# Side-chain changes in a nanobody against a Streptomyces helix-turn-helix regulator

The target was a helix-turn-helix transcriptional regulator from Streptomyces, possibly a single domain of it.

Target sequence: MTSPSSSVQEARRALGKRLSEIRLEAGLTKRALANSLGWHESKCSRFESGTRPPSERDLRAWVLLAVHRARSRISSRRPGASRACTSSGAGWSAPA

Starting nanobody, numbered sequentially along the chain: EVQLVESGGGLVQAGGSLRLSCVASGITLRNNFLAWYRQPPGNERDWVATILGSVTVYADSVKGRFTVSRDNAKNTLYLQMNSLEPEDTATYYCWDQSRKIWGQGTLVTVSS

Predicted complex (target, then binder):
Amino acid sequence: MTSPSSSVQEARRALGKRLSEIRLEAGLTKRALANSLGWHESKCSRFESGTRPPSERDLRAWVLLAVHRARSRISSRRPGASRACTSSGAGWSAPA
Amino acid sequence: EVQLVESGGGLVQAGGSLRLSCVASGITLRNNFLAWYRQPPGNERDWVATILGSVTVYADSVKGRFTVSRDNAKNTLYLQMNSLEPEDTATYYCWDQSRKIWGQGTLVTVSS
Repeated sequence: MTSPSSSVQEARRALGKRLSEIRLEAGLTKRALANSLGWHESKCSRFESGTRPPSERDLRAWVLLAVHRARSRISSRRPGASRACTSSGAGWSAPA
Repeated sequence: EVQLVESGGGLVQAGGSLRLSCVASGITLRNNFLAWYRQPPGNERDWVATILGSVTVYADSVKGRFTVSRDNAKNTLYLQMNSLEPEDTATYYCWDQSRKIWGQGTLVTVSS
């Protein structure tokens, strides 16, 4: 077992910063992300600040949501031949 | 100057394996949101896999066959592709979300 050093805390804070950036690039508020995942907003805040480490399941959920949202934003910013936004008109799903 | 350079693409038979590399220069890849995307001929770019910290996530179409890893000492992101199928034929790109940069791509062709 390594020391419970500042490297563990640095890793948590670095991860939280990356999660915040991912959310913001996806155009999501903490509330919107939490609602989409069935979480309280405070769970998002604690992950982003690094005060609570997310589980692998939490990280997977966060990343998959952000990847889905960021695909249309990445596509619109790509230099090159792509003309269409990657989200089709059917990219939205009907609410249940 | 920040660059991502993919390599390792080529022609491979169905059922075969290939390992792609994405070498970064001008940045440190540690703790970045990094991803592999692919663009099949005549189609839009599709997400393949993402690594963030120690967590990897995969598109359903590649799960169990592809593995992403990162070597921080070499500043390199890898994509190990096993059990390749003709449908995996595409140009593969690495993506750094923080800087919104793409690599130039590396072509993978899987023949039946």

All structures and binding effects described here were computed by a model rather than measured.

## L52→F and G53→F

In the nanobody's CDR2, L52 lay against target L15 and R18, while G53 had no stable partner. With both changed to phenylalanine, computed binding went up sharply, and this variant became the baseline.

The nanobody settled into a new pose, with F52 also reaching target L19, I22 and V63, and F53 covering L15 and R18. The rings probably buried more of this largely hydrophobic helical surface, though neither change was tested alone.

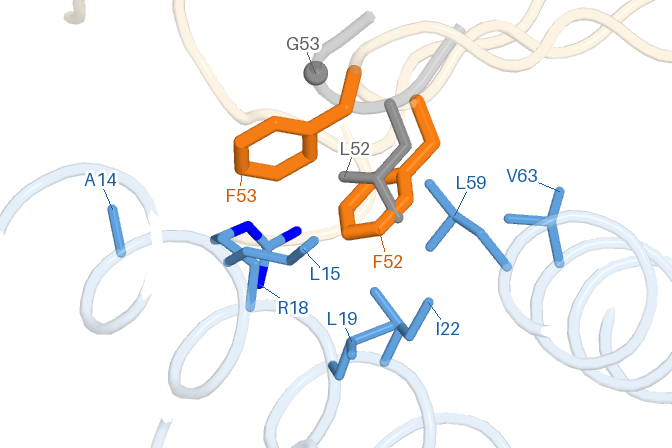
L52→F and G53→F, with old side chains gray, new ones orange, and target residues including L15, R18, I22 and V63 blue. Dashes in these pictures mark polar contacts in a single prediction; the discussion ignores those that don't recur across predictions.

## F33→V

F33 in CDR1 spanned target I22, V63, A66 and V67. The valine variant scored below the baseline. V33 retained only I22 and the pose moved, suggesting that a short hydrophobic side chain could not bridge the two target helices.

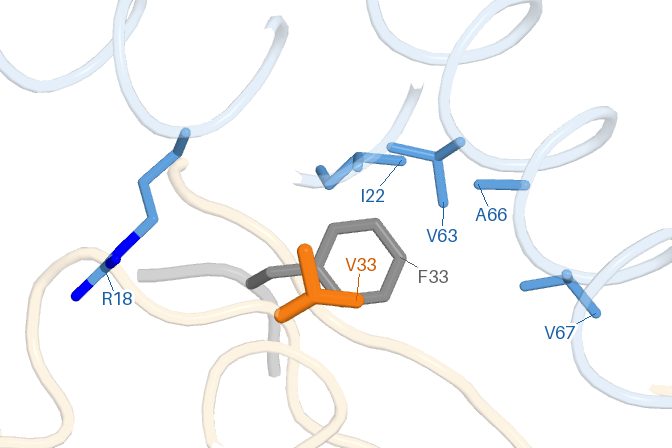
F33→V beside target I22, V63, A66 and V67.

## F52→Y

This change added a hydroxyl to the binder ring that touched target L15, R18, L19, I22 and V63. Predicted affinity fell. In the altered pose Y52 kept only L15, and binder N31 lost its backbone hydrogen bond to target R18. The hydroxyl was probably costly to bury among aliphatic side chains.

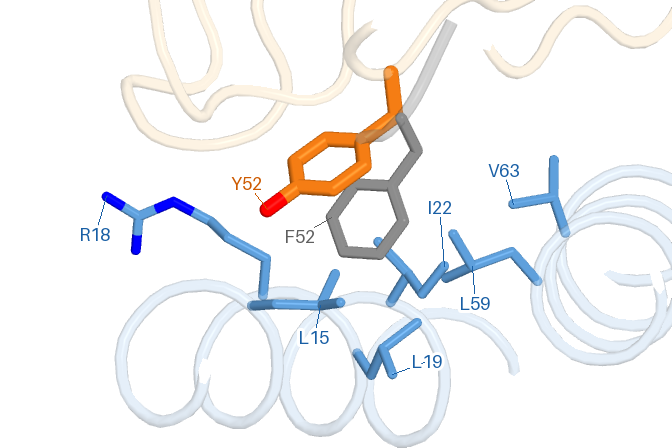
F52→Y among target L15, R18, L19, I22 and V63.

## S98→T

S98 in CDR3 only grazed target R18. Threonine was predicted to be advantageous and was carried forward. T98 made equally little contact, while binder N32 gained a hydrogen bond to R18 and binder Q97 left target I22. The branched side chain may have steadied the loop, but its own contacts did not explain the gain.

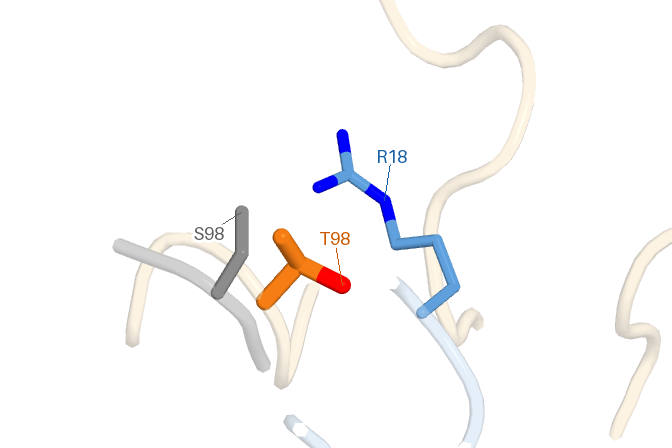
S98→T near target R18.

## F33→L and S54→G

Binder F33 rested on target I22, V63 and V67, and S54 brushed target L59. With leucine and glycine in their places, the nanobody was less likely to bind, by the model.

The pose shifted, leaving L33 on I22 alone and G54 just within reach of target E56. The resemblance to V33 pointed to the missing ring, although a more flexible CDR2 could have contributed.

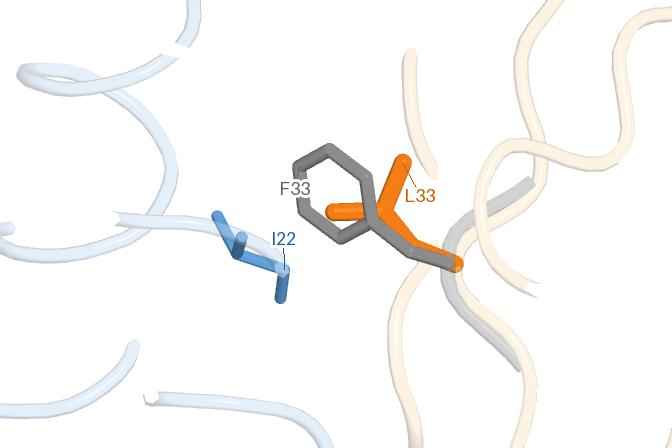
F33→L at target I22, with the old binder superimposed on the new pose.

## T50→V

Binder T50, which sat against target V67, was changed to the similarly shaped valine. Computed binding went down. V50 contacted target V63 instead, and framework Y37 lost target I74. The threonine hydroxyl may have helped position this part of the binder, though no hydrogen bond from it to the target was seen.

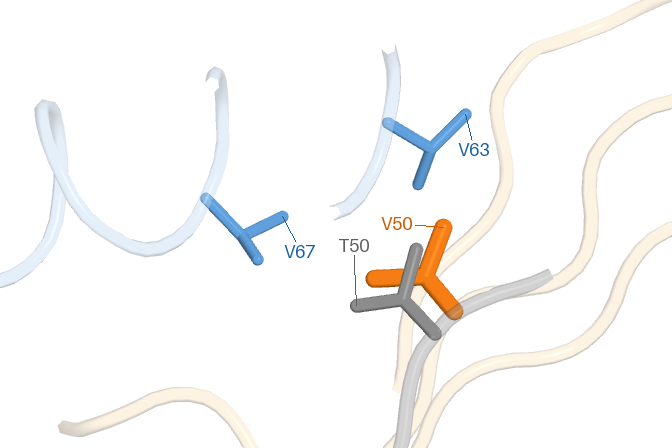
T50→V beside target V63 and V67.

## N32→D, V55→D and T56→W

On the binder, N32 hydrogen-bonded to target R18, V55 leaned on target L59 and R60, and the T56 backbone bonded to R60. Introducing two aspartates and a tryptophan was predicted to be severely damaging.

The model could no longer place the nanobody reliably. A carboxylate against L59 was a plausible cause despite the nearby arginines, but the three effects could not be separated.

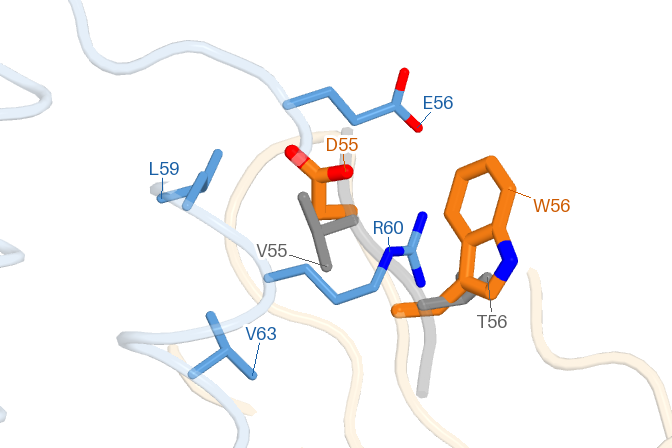
V55→D and T56→W near target L59 and R60, with the variant superimposed on the earlier pose.

## R30→E, F53→E and Q97→W

Binder R30 had no lasting contact, F53 covered target L15 and R18, and Q97 skimmed target E25 and A70. With glutamates at the first two positions and tryptophan at the third, predicted affinity fell.

The new contacts looked reasonable: E53 formed a salt bridge with R18, and W97 lay across target E25, A70 and I74. However, the pose moved, separating binder F52 from target I22 and breaking the bond from binder N32 to R18. Those losses may have outweighed the additions.

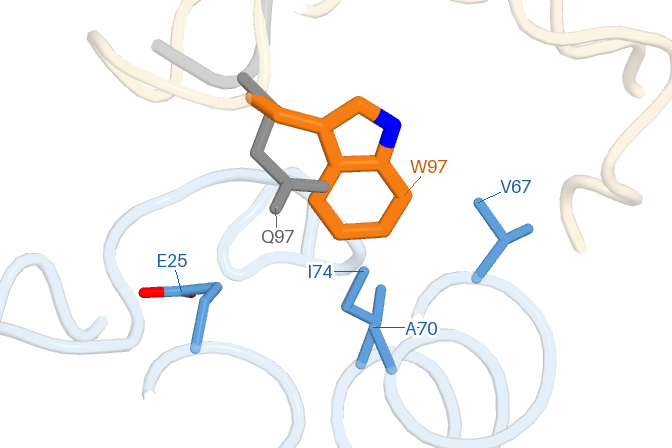
Q97→W near target E25, A70 and I74, with the old binder superimposed on the new pose.

## T50→A

Binder T50, still against target V67, was trimmed to alanine. This variant scored below the baseline. A50 scarcely reached V67. Taken with the valine result, this suggested that both the bulk and the hydroxyl of threonine mattered.

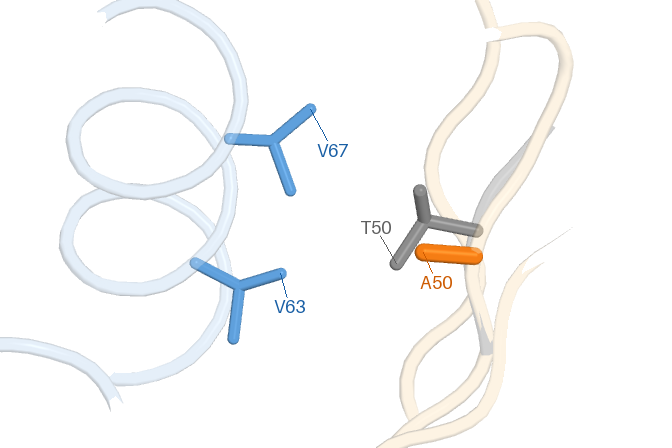
T50→A beside target V63 and V67.

## R30→Q and F52→L

Glutamine replaced the unengaged binder R30, and leucine replaced F52, which by then touched target L15, R18, L19, I22, L59 and V63. Computed binding dropped steeply.

L52 held only I22 in a shifted pose, and framework D46 lost its salt bridge to target R71. Since Q30 also lacked a steady partner, removal of the ring was the likelier cause.

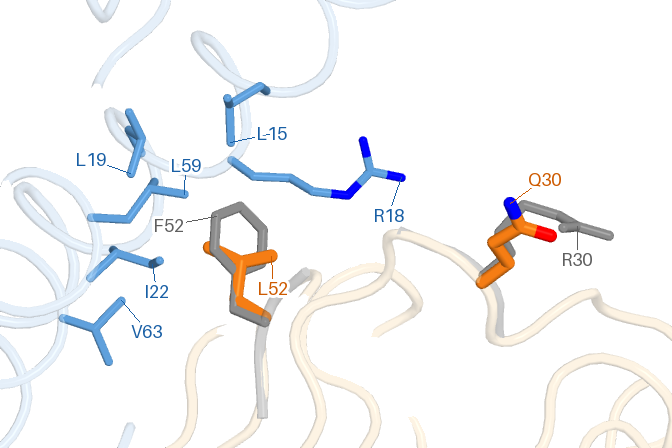
F52→L and R30→Q with target L15, I22 and V63, the old binder superimposed on the new pose.

## N32→G, F53→H and K100→S

All three binder residues had target partners: N32 hydrogen-bonded to R18, F53 lay on L15 and R18, and K100 formed a salt bridge with E25. The variant carrying glycine, histidine and serine was more likely to bind, by the model, and became the baseline.

G32 only grazed R18, H53 kept L15, and S100 made no stable contact. Meanwhile binder Q97 hydrogen-bonded to E25, and binder W95 gained target A70. Q97 may have compensated for the lost salt bridge, but no single change could be credited.

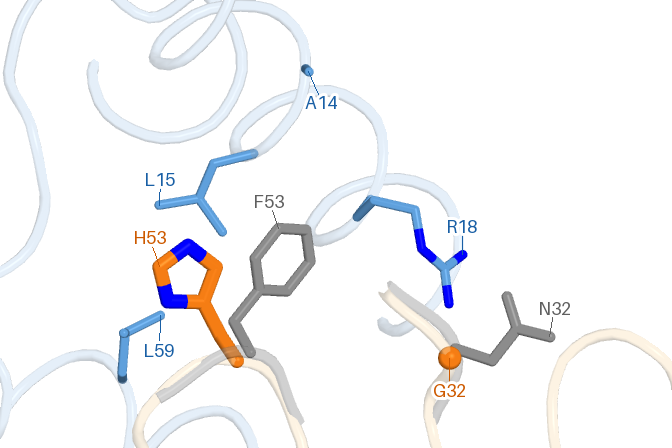
F53→H and N32→G near target L15 and R18.

## V55→I and V57→F

Two CDR2 valines were enlarged: V55, which touched target L59, R60 and V63, and V57, which touched target L64. The pair was predicted to be damaging. F57 added R60 and V63, but I55 lost V63 and binder T98 left target I22. The extra bulk seemed to redistribute contacts without improving the fit.

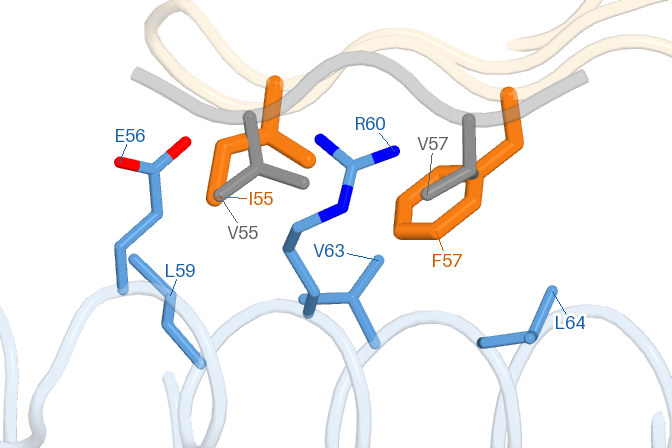
V55→I and V57→F along target L59, R60, V63 and L64.

## N31→P, F33→N and S54→Y

The backbone of binder N31 bonded to target R18, F33 contacted target I22, V63 and A66, and S54 lightly touched target E56 and L59. Predicted affinity fell sharply with proline, asparagine and tyrosine in their places.

Y54 settled against E56 and L59 in a changed pose, but P31 lost the hydrogen bond and N33 hardly reached R18 and I22. Proline may have distorted CDR1, while asparagine probably left the hydrophobic surface poorly covered.

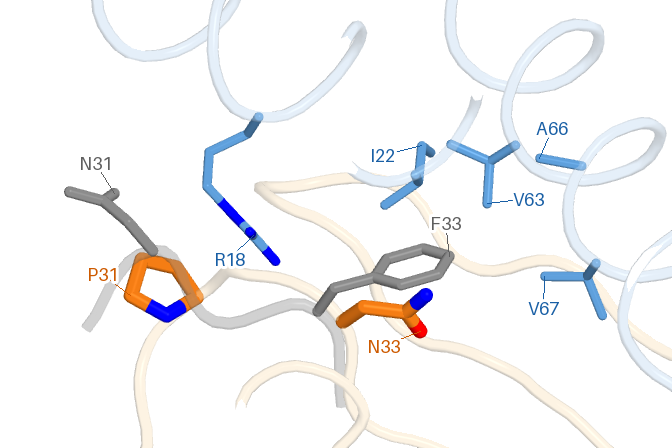
F33→N and N31→P near target R18, I22, V63 and A66.

## N31→T

Binder N31, which held target R18 through its backbone, was changed to threonine. The change was predicted to be tolerated, scoring about level with the baseline, and was not adopted. T31 kept the bond, as expected for a main-chain interaction. New contacts elsewhere, from binder E44 to target R78 and binder Q97 to the target A66 backbone, brought no clear benefit.

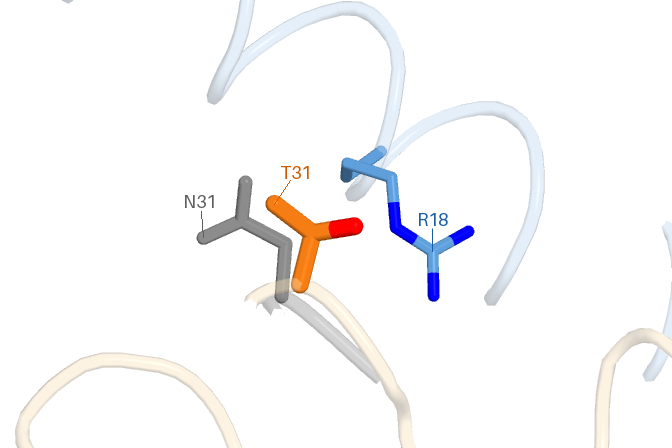
N31→T beside target R18.

## F33→D, T50→E and V55→D

Acidic residues replaced binder F33 (on target I22, V63 and A66), T50 (on V67) and V55 (on L59, R60 and V63). The variant scored far below the baseline, and no reliable complex emerged. Burying carboxylates against mostly nonpolar partners probably cost more than the surrounding arginines could repay.

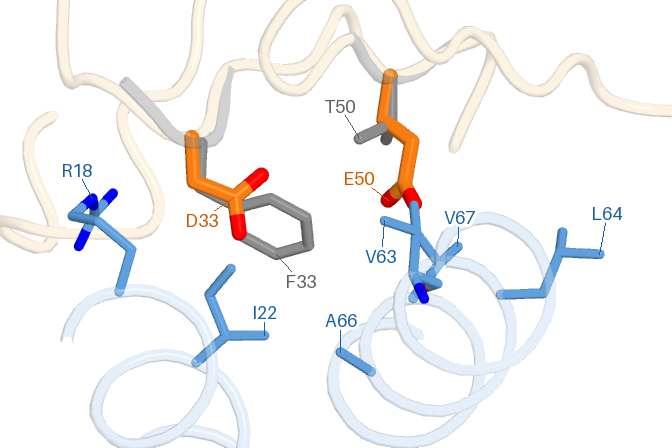
F33→D and T50→E near target I22, V63 and V67, with the variant superimposed on the earlier pose.

## F52→Y and V55→T

Each change introduced a hydroxyl, at binder F52 against target L15, R18, I22 and V63, and at binder V55 against target L59, R60 and V63. By the model, this variant was much less likely to bind. Its placement was too uncertain to assign contacts. The result agreed with the single F52→Y change, and polarity at position 55 may have added to the penalty.

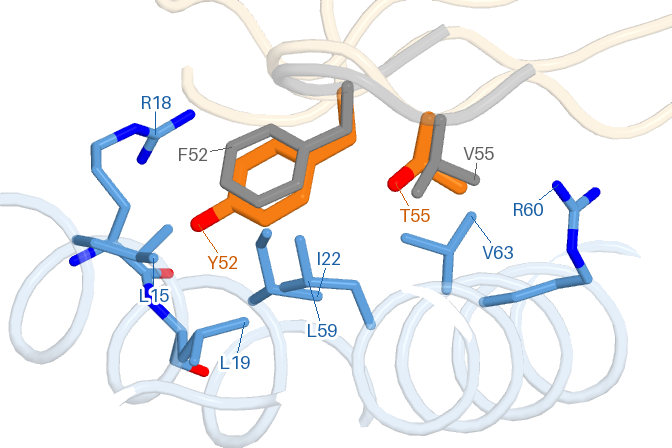
F52→Y and V55→T near target L15, I22, L59 and V63, with the variant superimposed on the earlier pose.

## The resulting design and what the target favored

The best design carried N32→G, L52→F, G53→H, S98→T and K100→S. Its computed binding was far above that of the start, and its interface was modelled with confidence.

Final sequence: EVQLVESGGGLVQAGGSLRLSCVASGITLRNGFLAWYRQPPGNERDWVATIFHSVTVYADSVKGRFTVSRDNAKNTLYLQMNSLEPEDTATYYCWDQTRSIWGQGTLVTVSS

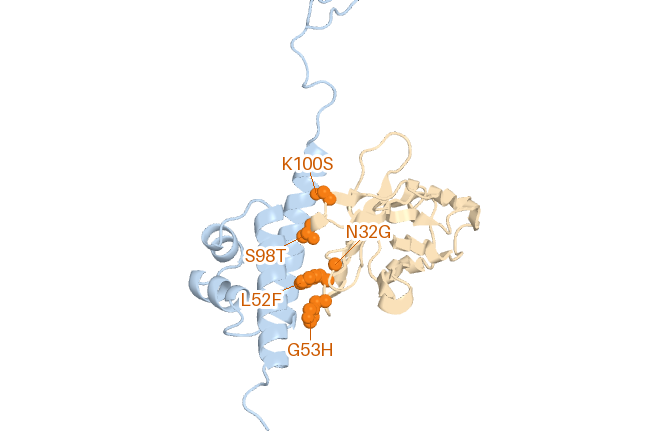
The final complex, with the target pale blue, the binder pale orange, and side chains that differ from the start as orange spheres.

Above all, the predictions favored phenylalanines at binder positions 33 and 52, covering the hydrophobic surface formed by target L15, I22, V63 and A66. Beside them, they preferred threonine at 50 against target V67, and compact valines at 55 and 57 along target L59 to L64. Binder Y37, W47, W95 and W102 extended the aromatic cover over target V67 to I74, though these were never varied.

Polar contacts bordered this core. Target R18 bonded to the binder's N31 backbone and to T98, which was preferred over serine. Target E25, R60 and R71 paired with binder Q97, the T56 backbone and D46, respectively. Binder position 31 accepted threonine, and the K100 salt bridge was dispensable alongside the accompanying changes.

The predictions argued against smaller side chains at 33 or 52, a hydroxyl on the ring at 52, enlarging 55 and 57 together, and combinations that put acids on the hydrophobic face. They favored keeping the two central rings seated over adding contacts at the rim.